Biochemist: The target is 7,8-dihydroneopterin aldolase from Balneolales: MECITIKNLRFHAGHGYFPAEREKGNDFEVDITIWLELEAAATGDDLAATIDYGEAAEIAGDIMNGEPVKLVETLLYRIGESLTRAYPKAENIEVAVRKLNPPMEPSCEFTEVRSRWPRL

The starting nanobody, numbered sequentially along its chain, is: QVQLQESGGGLVQAGGSLRLSCAASGRTYFLSSMGWFRKAPGKEREFVAAIDWFDGSTYYADSVKGRFAFSRDNAKNTVYLQMNSLKPEDTAVYYCVAARLGISPSDYESKYSYWGQGTQVTVSS

Predicted structure:
Amino acid sequence: MECITIKNLRFHAGHGYFPAEREKGNDFEVDITIWLELEAAATGDDLAATIDYGEAAEIAGDIMNGEPVKLVETLLYRIGESLTRAYPKAENIEVAVRKLNPPMEPSCEFTEVRSRWPRL
Amino acid sequence: QVQLQESGGGLVQAGGSLRLSCAASGRTYFLSSMGWFRKAPGKEREFVAAIDWFDGSTYYADSVKGRFAFSRDNAKNTVYLQMNSLKPEDTAVYYCVAARLGISPSDYESKYSYWGQGTQVTVSS
Repeated sequence: MECITIKNLRFHAGHGYFPAEREKGNDFEVDITIWLELEAAATGDDLAATIDYGEAAEIAGDIMNGEPVKLVETLLYRIGESLTRAYPKAENIEVAVRKLNPPMEPSCEFTEVRSRWPRL
Repeated sequence: QVQLQESGGGLVQAGGSLRLSCAASGRTYFLSSMGWFRKAPGKEREFVAAIDWFDGSTYYADSVKGRFAFSRDNAKNTVYLQMNSLKPEDTAVYYCVAARLGISPSDYESKYSYWGQGTQVTVSS
């Protein structure tokens, strides 16, 4: 079973718990991994037998560039739920959302939430 | 590229009921909320109801609270507006609307990118 990976989609957006974060914005990264059988697409050179990764990125982008939310978990769940609705043929879909250089002590490069659909 | 098609409008006596339906087709996985607006002759379009596609929360204009109930059928990409205890002032063209991902349910019509053709509801005295 093969997968399609979209790695490090980058966004600047006002998601965050604190009002200052919504004003200044934070930097985010999104990873999407979709597991599906690719043999038919590859052997037939058939676009209809695979996933349009540009569309998957657009789904993530609409959510990430949309109205601000407080929790990264909210972004994760909305992206995963939307991708699942879009690609019912996928065996699994994994999403990760990273908040880069979060406003915290001690400091870290990022915090990340990650989950897989269907959820267990 | 989402299309919305309303149905269920018609003529009803005051105190009666109607159920409006709105079927969404196309790239419906890009929708985050759906709603209803209405336009009566000589009035501006006004918000009626909205539903959040993720958690199912419903929102109503004060003028319809307790009389109208909004629901959805996820399997068919269809939403319903049950309208009970109808009044002559509910007479309007009812428009199904939908918002793109990233837009919360709202009473501002500018938040909705997709609009149906409208269905006439006429409430006689």

All structures and outcomes here are computed rather than measured, with each effect judged by comparing predicted interfaces.

What happens with L101E and G102D in the binder's CDR3?

Structural biologist: L101 rests against target I59, D62, I63 and S82, and G102 makes a backbone-to-backbone hydrogen bond with target E67. The mutant ranks far worse, and the model cannot place it reliably. Two new carboxylates near the acidic D62 and E67 probably bring repulsion, on top of losing a hydrophobic side chain.

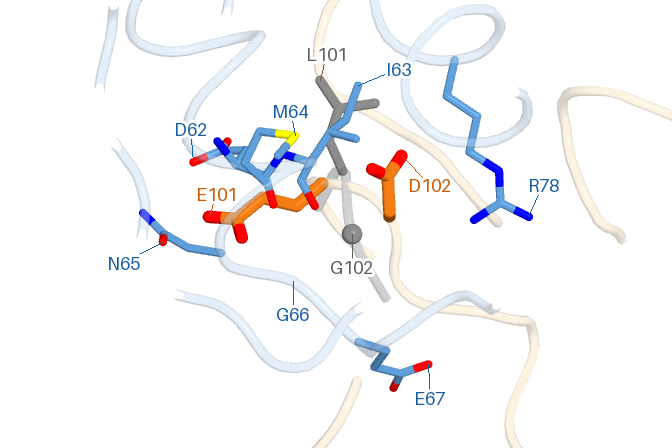
L101E and G102D laid onto the earlier pose near target D62, I63 and E67, with old side chains gray, new ones orange and target residues blue. These views use one predicted model apiece and draw its polar contacts as dashes; the discussion ignores those that don't recur across predictions.

Biochemist: What about F54R with G102K?

Structural biologist: F54, in CDR2, lies against target R78 and E81, while G102 bonds to the backbone of target E67. By the model, this mutant is far less likely to bind, and its position is uncertain. Arginine may be repelled by R78, or lysine may not fit where glycine sits.

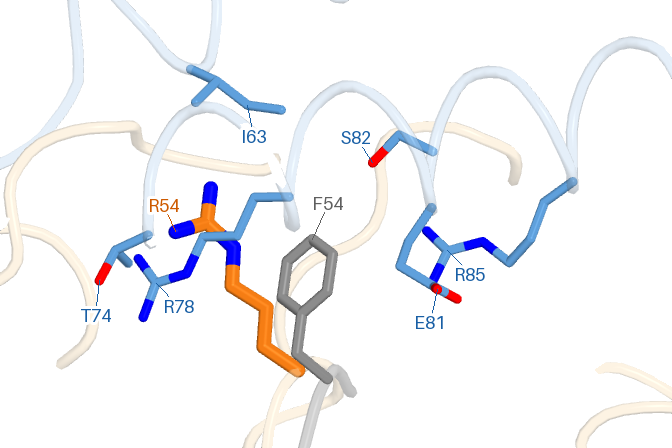
F54R laid onto the earlier pose, near target R78, E81 and R85.

Biochemist: And F54N alone?

Structural biologist: This replaces the ring lying on target R78 and E81 with a small amide. It ranks far worse, with no dependable pose. The ring probably covers the nonpolar stems of those charged side chains in a way asparagine cannot.

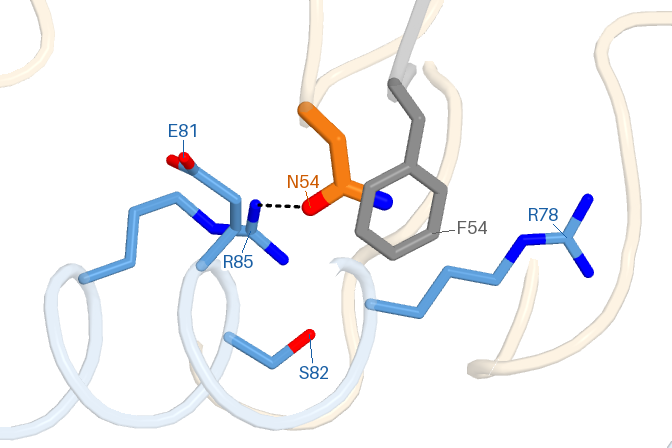
F54N beside target R78, E81, S82 and R85.

Biochemist: How do Y29F and L101A fare together?

Structural biologist: Y29, in CDR1, hydrogen-bonds to target E55 and contacts E55, I59, R85 and A86; L101 meets target I59, D62, I63 and S82. The pair ranks far worse, and no convincing complex emerges. The missing hydroxyl, the lost leucine bulk or both could be responsible.

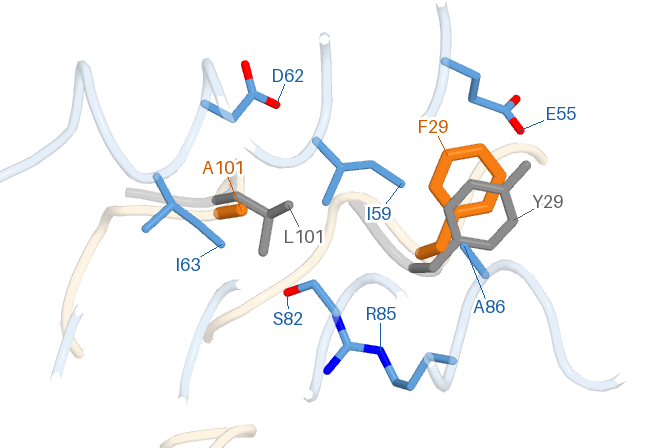
Y29F and L101A among target E55, I59, I63 and R85.

Biochemist: What does Y29R do?

Structural biologist: It removes the tyrosine spanning target E55, I59, R85 and A86, and ranks worse. Arginine forms a salt bridge with E55 and touches A86, but misses I59 and R85. Binder R27 also loses its bridge to E55, and binder F30 and L101 lose some packing. Charge pairing seems a poor substitute for the ring's broad surface.

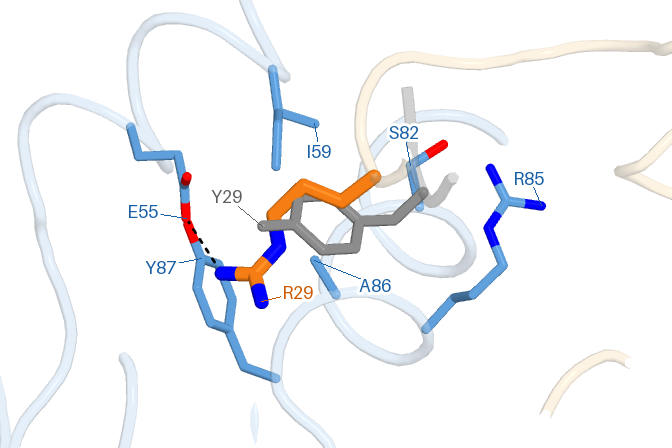
Y29R near target E55, I59, R85 and A86.

Biochemist: And L31I, also in CDR1?

Structural biologist: L31 hydrogen-bonds to target R85 through its backbone. The mutant ranks about the same, so the starting design remains the current lead. Isoleucine keeps that bond, presumably because it doesn't involve the binder's side chain.

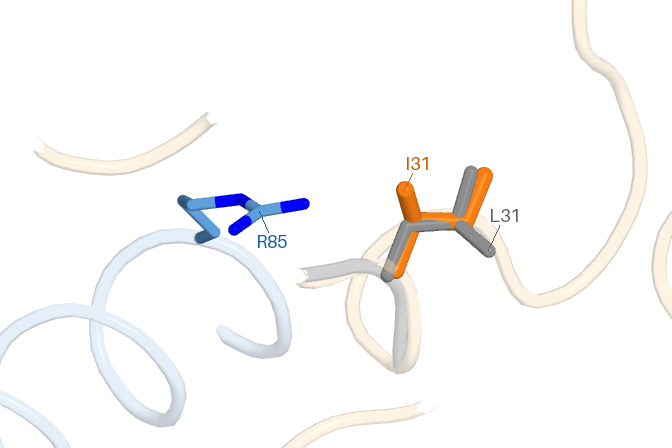
L31I beside target R85.

Biochemist: What about I103S and Y108D in CDR3?

Structural biologist: I103 only grazes target E67, and Y108 has no consistent contact with the target. This mutant ranks better and becomes the current lead. S103 still just brushes E67 and D108 finds no stable partner, so the contacts don't explain the gain.

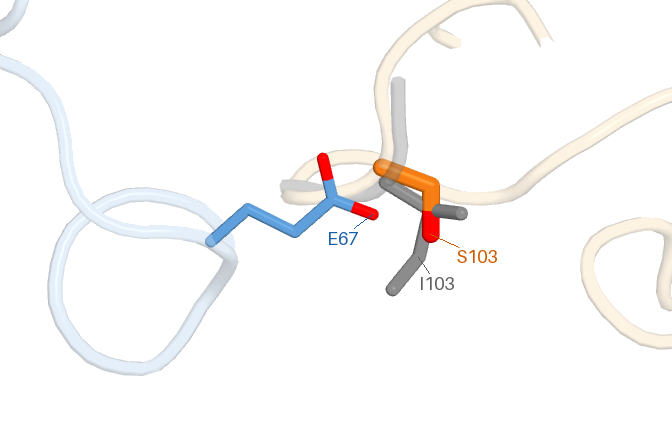
I103S beside target E67.

Biochemist: On that background, what do R27K and S104N do?

Structural biologist: R27, in CDR1, forms salt bridges with target E55 and E58; S104, in CDR3, hydrogen-bonds to target E67 through backbone and side chain. The model makes this mutant more likely to bind, and both mutations are carried forward. K27 keeps only the E55 bridge and binder F30 loses target D62, but N104 lies against E67 and hydrogen-bonds to both it and target R78. That extra reach may be the benefit, though neither mutation is tested alone.

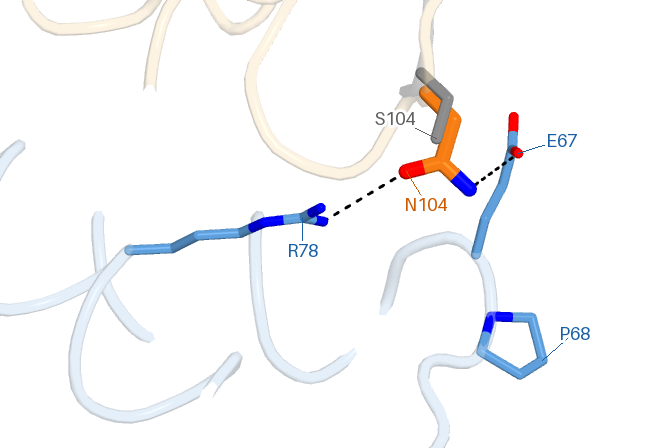
S104N near target E67, P68 and R78.

Biochemist: How about R100Y with S103T?

Structural biologist: In the current lead, R100 of CDR3 makes salt bridges with target E58 and D62, while S103 skims target E67. The mutant ranks worse. Tyrosine touches and hydrogen-bonds to D62, and T103 remains peripheral. Binder L101 gains target D62 but loses S82. The likeliest cost is removing a positive charge from an acidic patch.

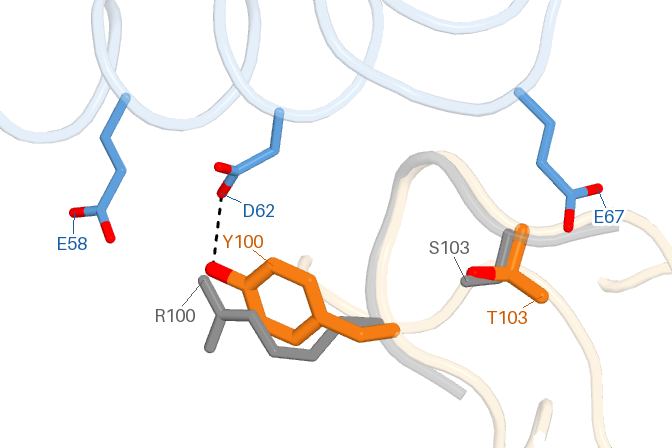
R100Y and S103T with target E58, D62 and E67.

Biochemist: What happens with F30S?

Structural biologist: F30, in CDR1, covers E55, E58 and I59 on a target helix. With serine, the nanobody is less likely to bind, by the model. S30 makes no lasting contact, and binder R100 loses its bridge to E58. The ring probably supplies packing and may help position that arginine.

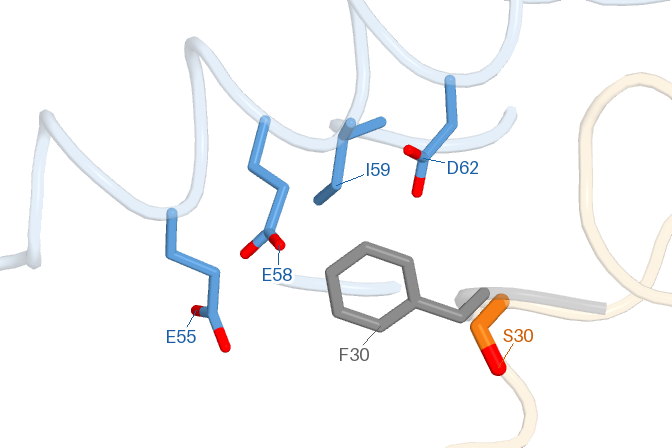
F30S facing target E55, E58, I59 and D62.

Biochemist: And W53L in CDR2?

Structural biologist: W53 uses its backbone to hydrogen-bond to target R85. The mutant ranks better and takes over as the current lead. Leucine makes the same bond, so the contacts offer no explanation; perhaps the smaller side chain is easier for the loop to accommodate.

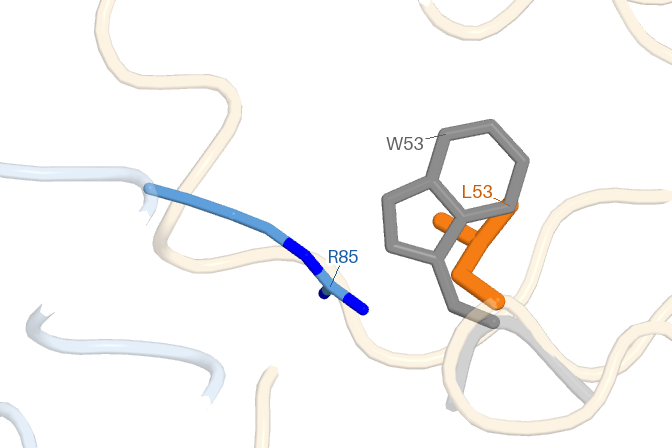
W53L beside target R85.

Biochemist: From there, what about L53V and F54V?

Structural biologist: L53 bonds to target R85, and F54 now contacts target R78, E81 and R85, with a backbone hydrogen bond to Y77. This pair ranks far worse. Both valines merely graze R85, and binder N104 loses its bond to R78. Short, branched side chains probably cannot cover this helix and may distort the loop. That fits the F54N result, although L53V may contribute.

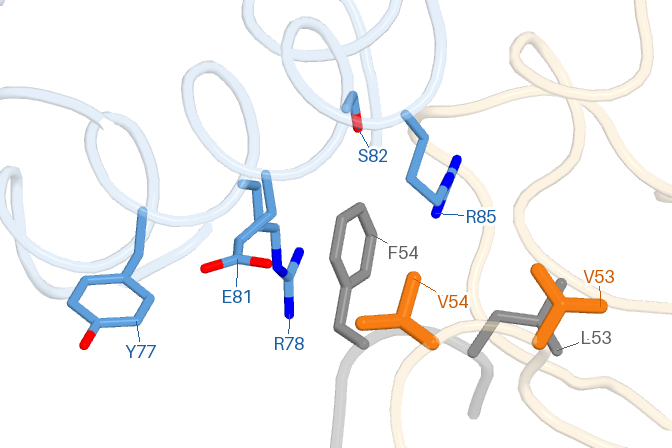
L53V and F54V near target Y77, R78, E81 and R85.

Biochemist: What do F30H and N104W give?

Structural biologist: F30 sits on target E55, E58 and I59, and N104 links target E67 and R78. By the model, binding becomes far less likely. H30 loses E55 but hydrogen-bonds to target D62. W104 spreads over target E67, V69, T74 and R78 without asparagine's hydrogen bonds. Binder D52 gains a salt bridge to R78, while binder F54 loses its bond to target Y77. The added contacts apparently don't repay those lost, though either mutation could be to blame.

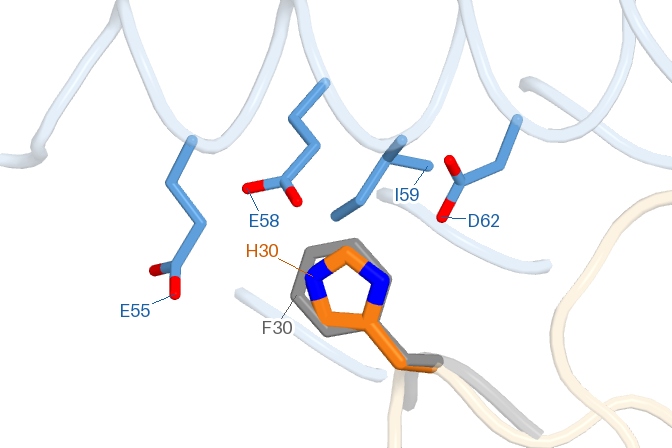
F30H facing target E55, E58, I59 and D62.

Biochemist: How does Y29N fare?

Structural biologist: Y29 bonds to target E55 and reaches across I59, R85 and A86. The mutant ranks far worse. Asparagine touches A86 and makes a backbone bond to R85, but abandons E55 and I59. Binder K27 switches from E55 to target E58, and binder F54 trades target Y77 and R78 for S82. This suggests that tyrosine helps seat the wider interface.

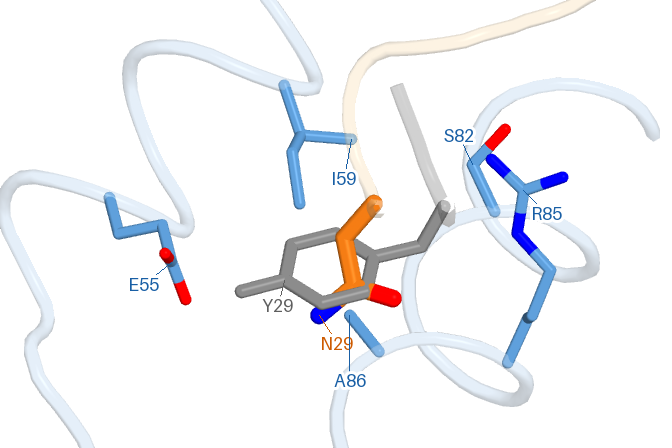
Y29N near target E55, I59, R85 and A86.

Biochemist: And L101Y?

Structural biologist: L101 nestles among target I59, I63 and S82. With tyrosine there, the design ranks far worse and has no trustworthy pose. The space between these helical residues is probably too tight for a rigid ring with a polar tip.

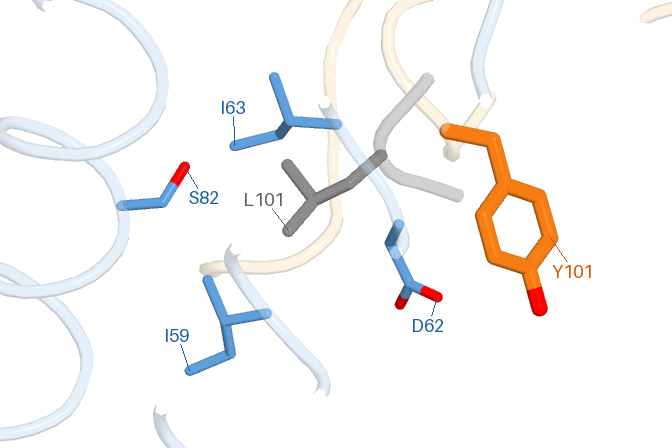
L101Y among target I59, D62, I63 and S82.

Biochemist: What about pairing Y29F with F30H?

Structural biologist: Both original rings touch target E55 and I59, with Y29 also hydrogen-bonding to E55. This mutant is less likely to bind, according to the model. F29 preserves tyrosine's packing without that bond, H30 only skims target E58, I59 and D62, and binder N104 loses its bond to target R78. Thinner packing at position 30 would fit F30S, but the hydroxyl may matter too.

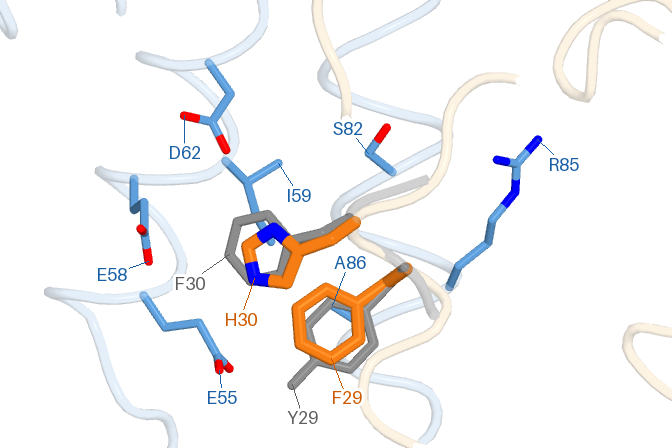
Y29F and F30H with target E55, E58, I59 and R85.

Biochemist: And K27H with N104S?

Structural biologist: K27 pairs with target E55, and N104 bonds to target E67 and R78. The mutant ranks worse than the current lead. Histidine, usually uncharged, hardly reaches E55, while serine bonds to E67 but not R78. Either loss could account for the drop.

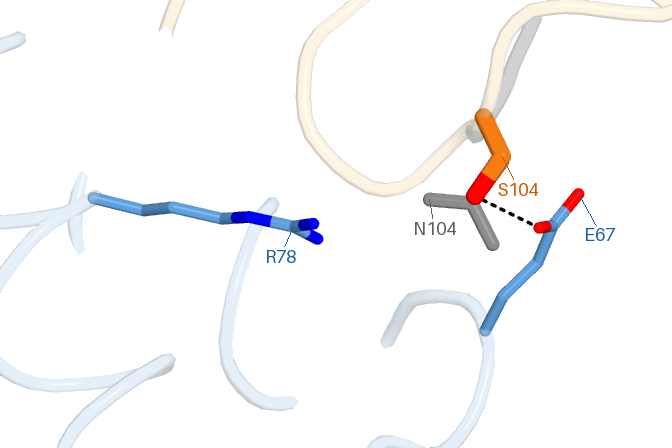
N104S near target E67 and R78.

Biochemist: Which design is best overall?

Structural biologist: The one carrying R27K, W53L, I103S, S104N and Y108D. It ranks far better than the start, and its interface is confidently predicted: QVQLQESGGGLVQAGGSLRLSCAASGKTYFLSSMGWFRKAPGKEREFVAAIDLFDGSTYYADSVKGRFAFSRDNAKNTVYLQMNSLKPEDTAVYYCVAARLGSNPSDDESKYSYWGQGTQVTVSS

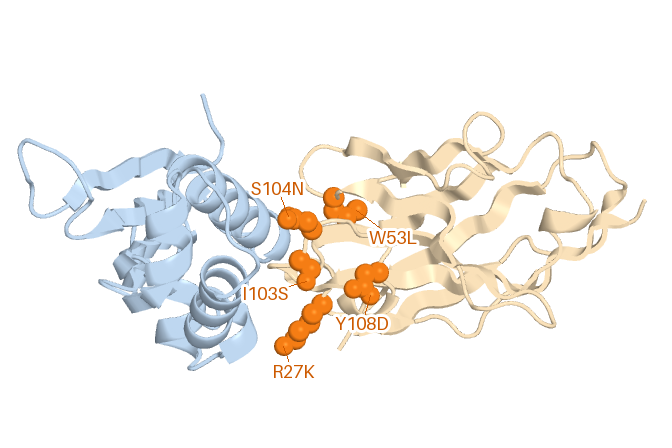
The final complex, with the target pale blue, the binder pale orange and side chains that differ from the start as orange spheres.

Biochemist: So what does this target want from a binder?

Structural biologist: The predictions favor a hydrophobic core against the target's helices: binder Y29 and F30 around target I59, leucine at 101 among target I59, I63 and S82, and phenylalanine at 54 over target R78, E81 and R85. Around that, they favor positive side chains at binder 27 and 100, facing target E55, E58 and D62. Target E67 is met by the binder's G102 backbone, a salt bridge from K111, and N104, which also reaches target R78. Binder L53 and the S103 and D108 pair are preferred for reasons the contacts leave open.

The predictions argue against small or charged replacements for the core rings, and against tyrosine at 101. On the less certain evidence of paired mutations, they also disfavor shrinking L101, putting charges at 101 or 102, and removing the positive charges that face the acidic helix.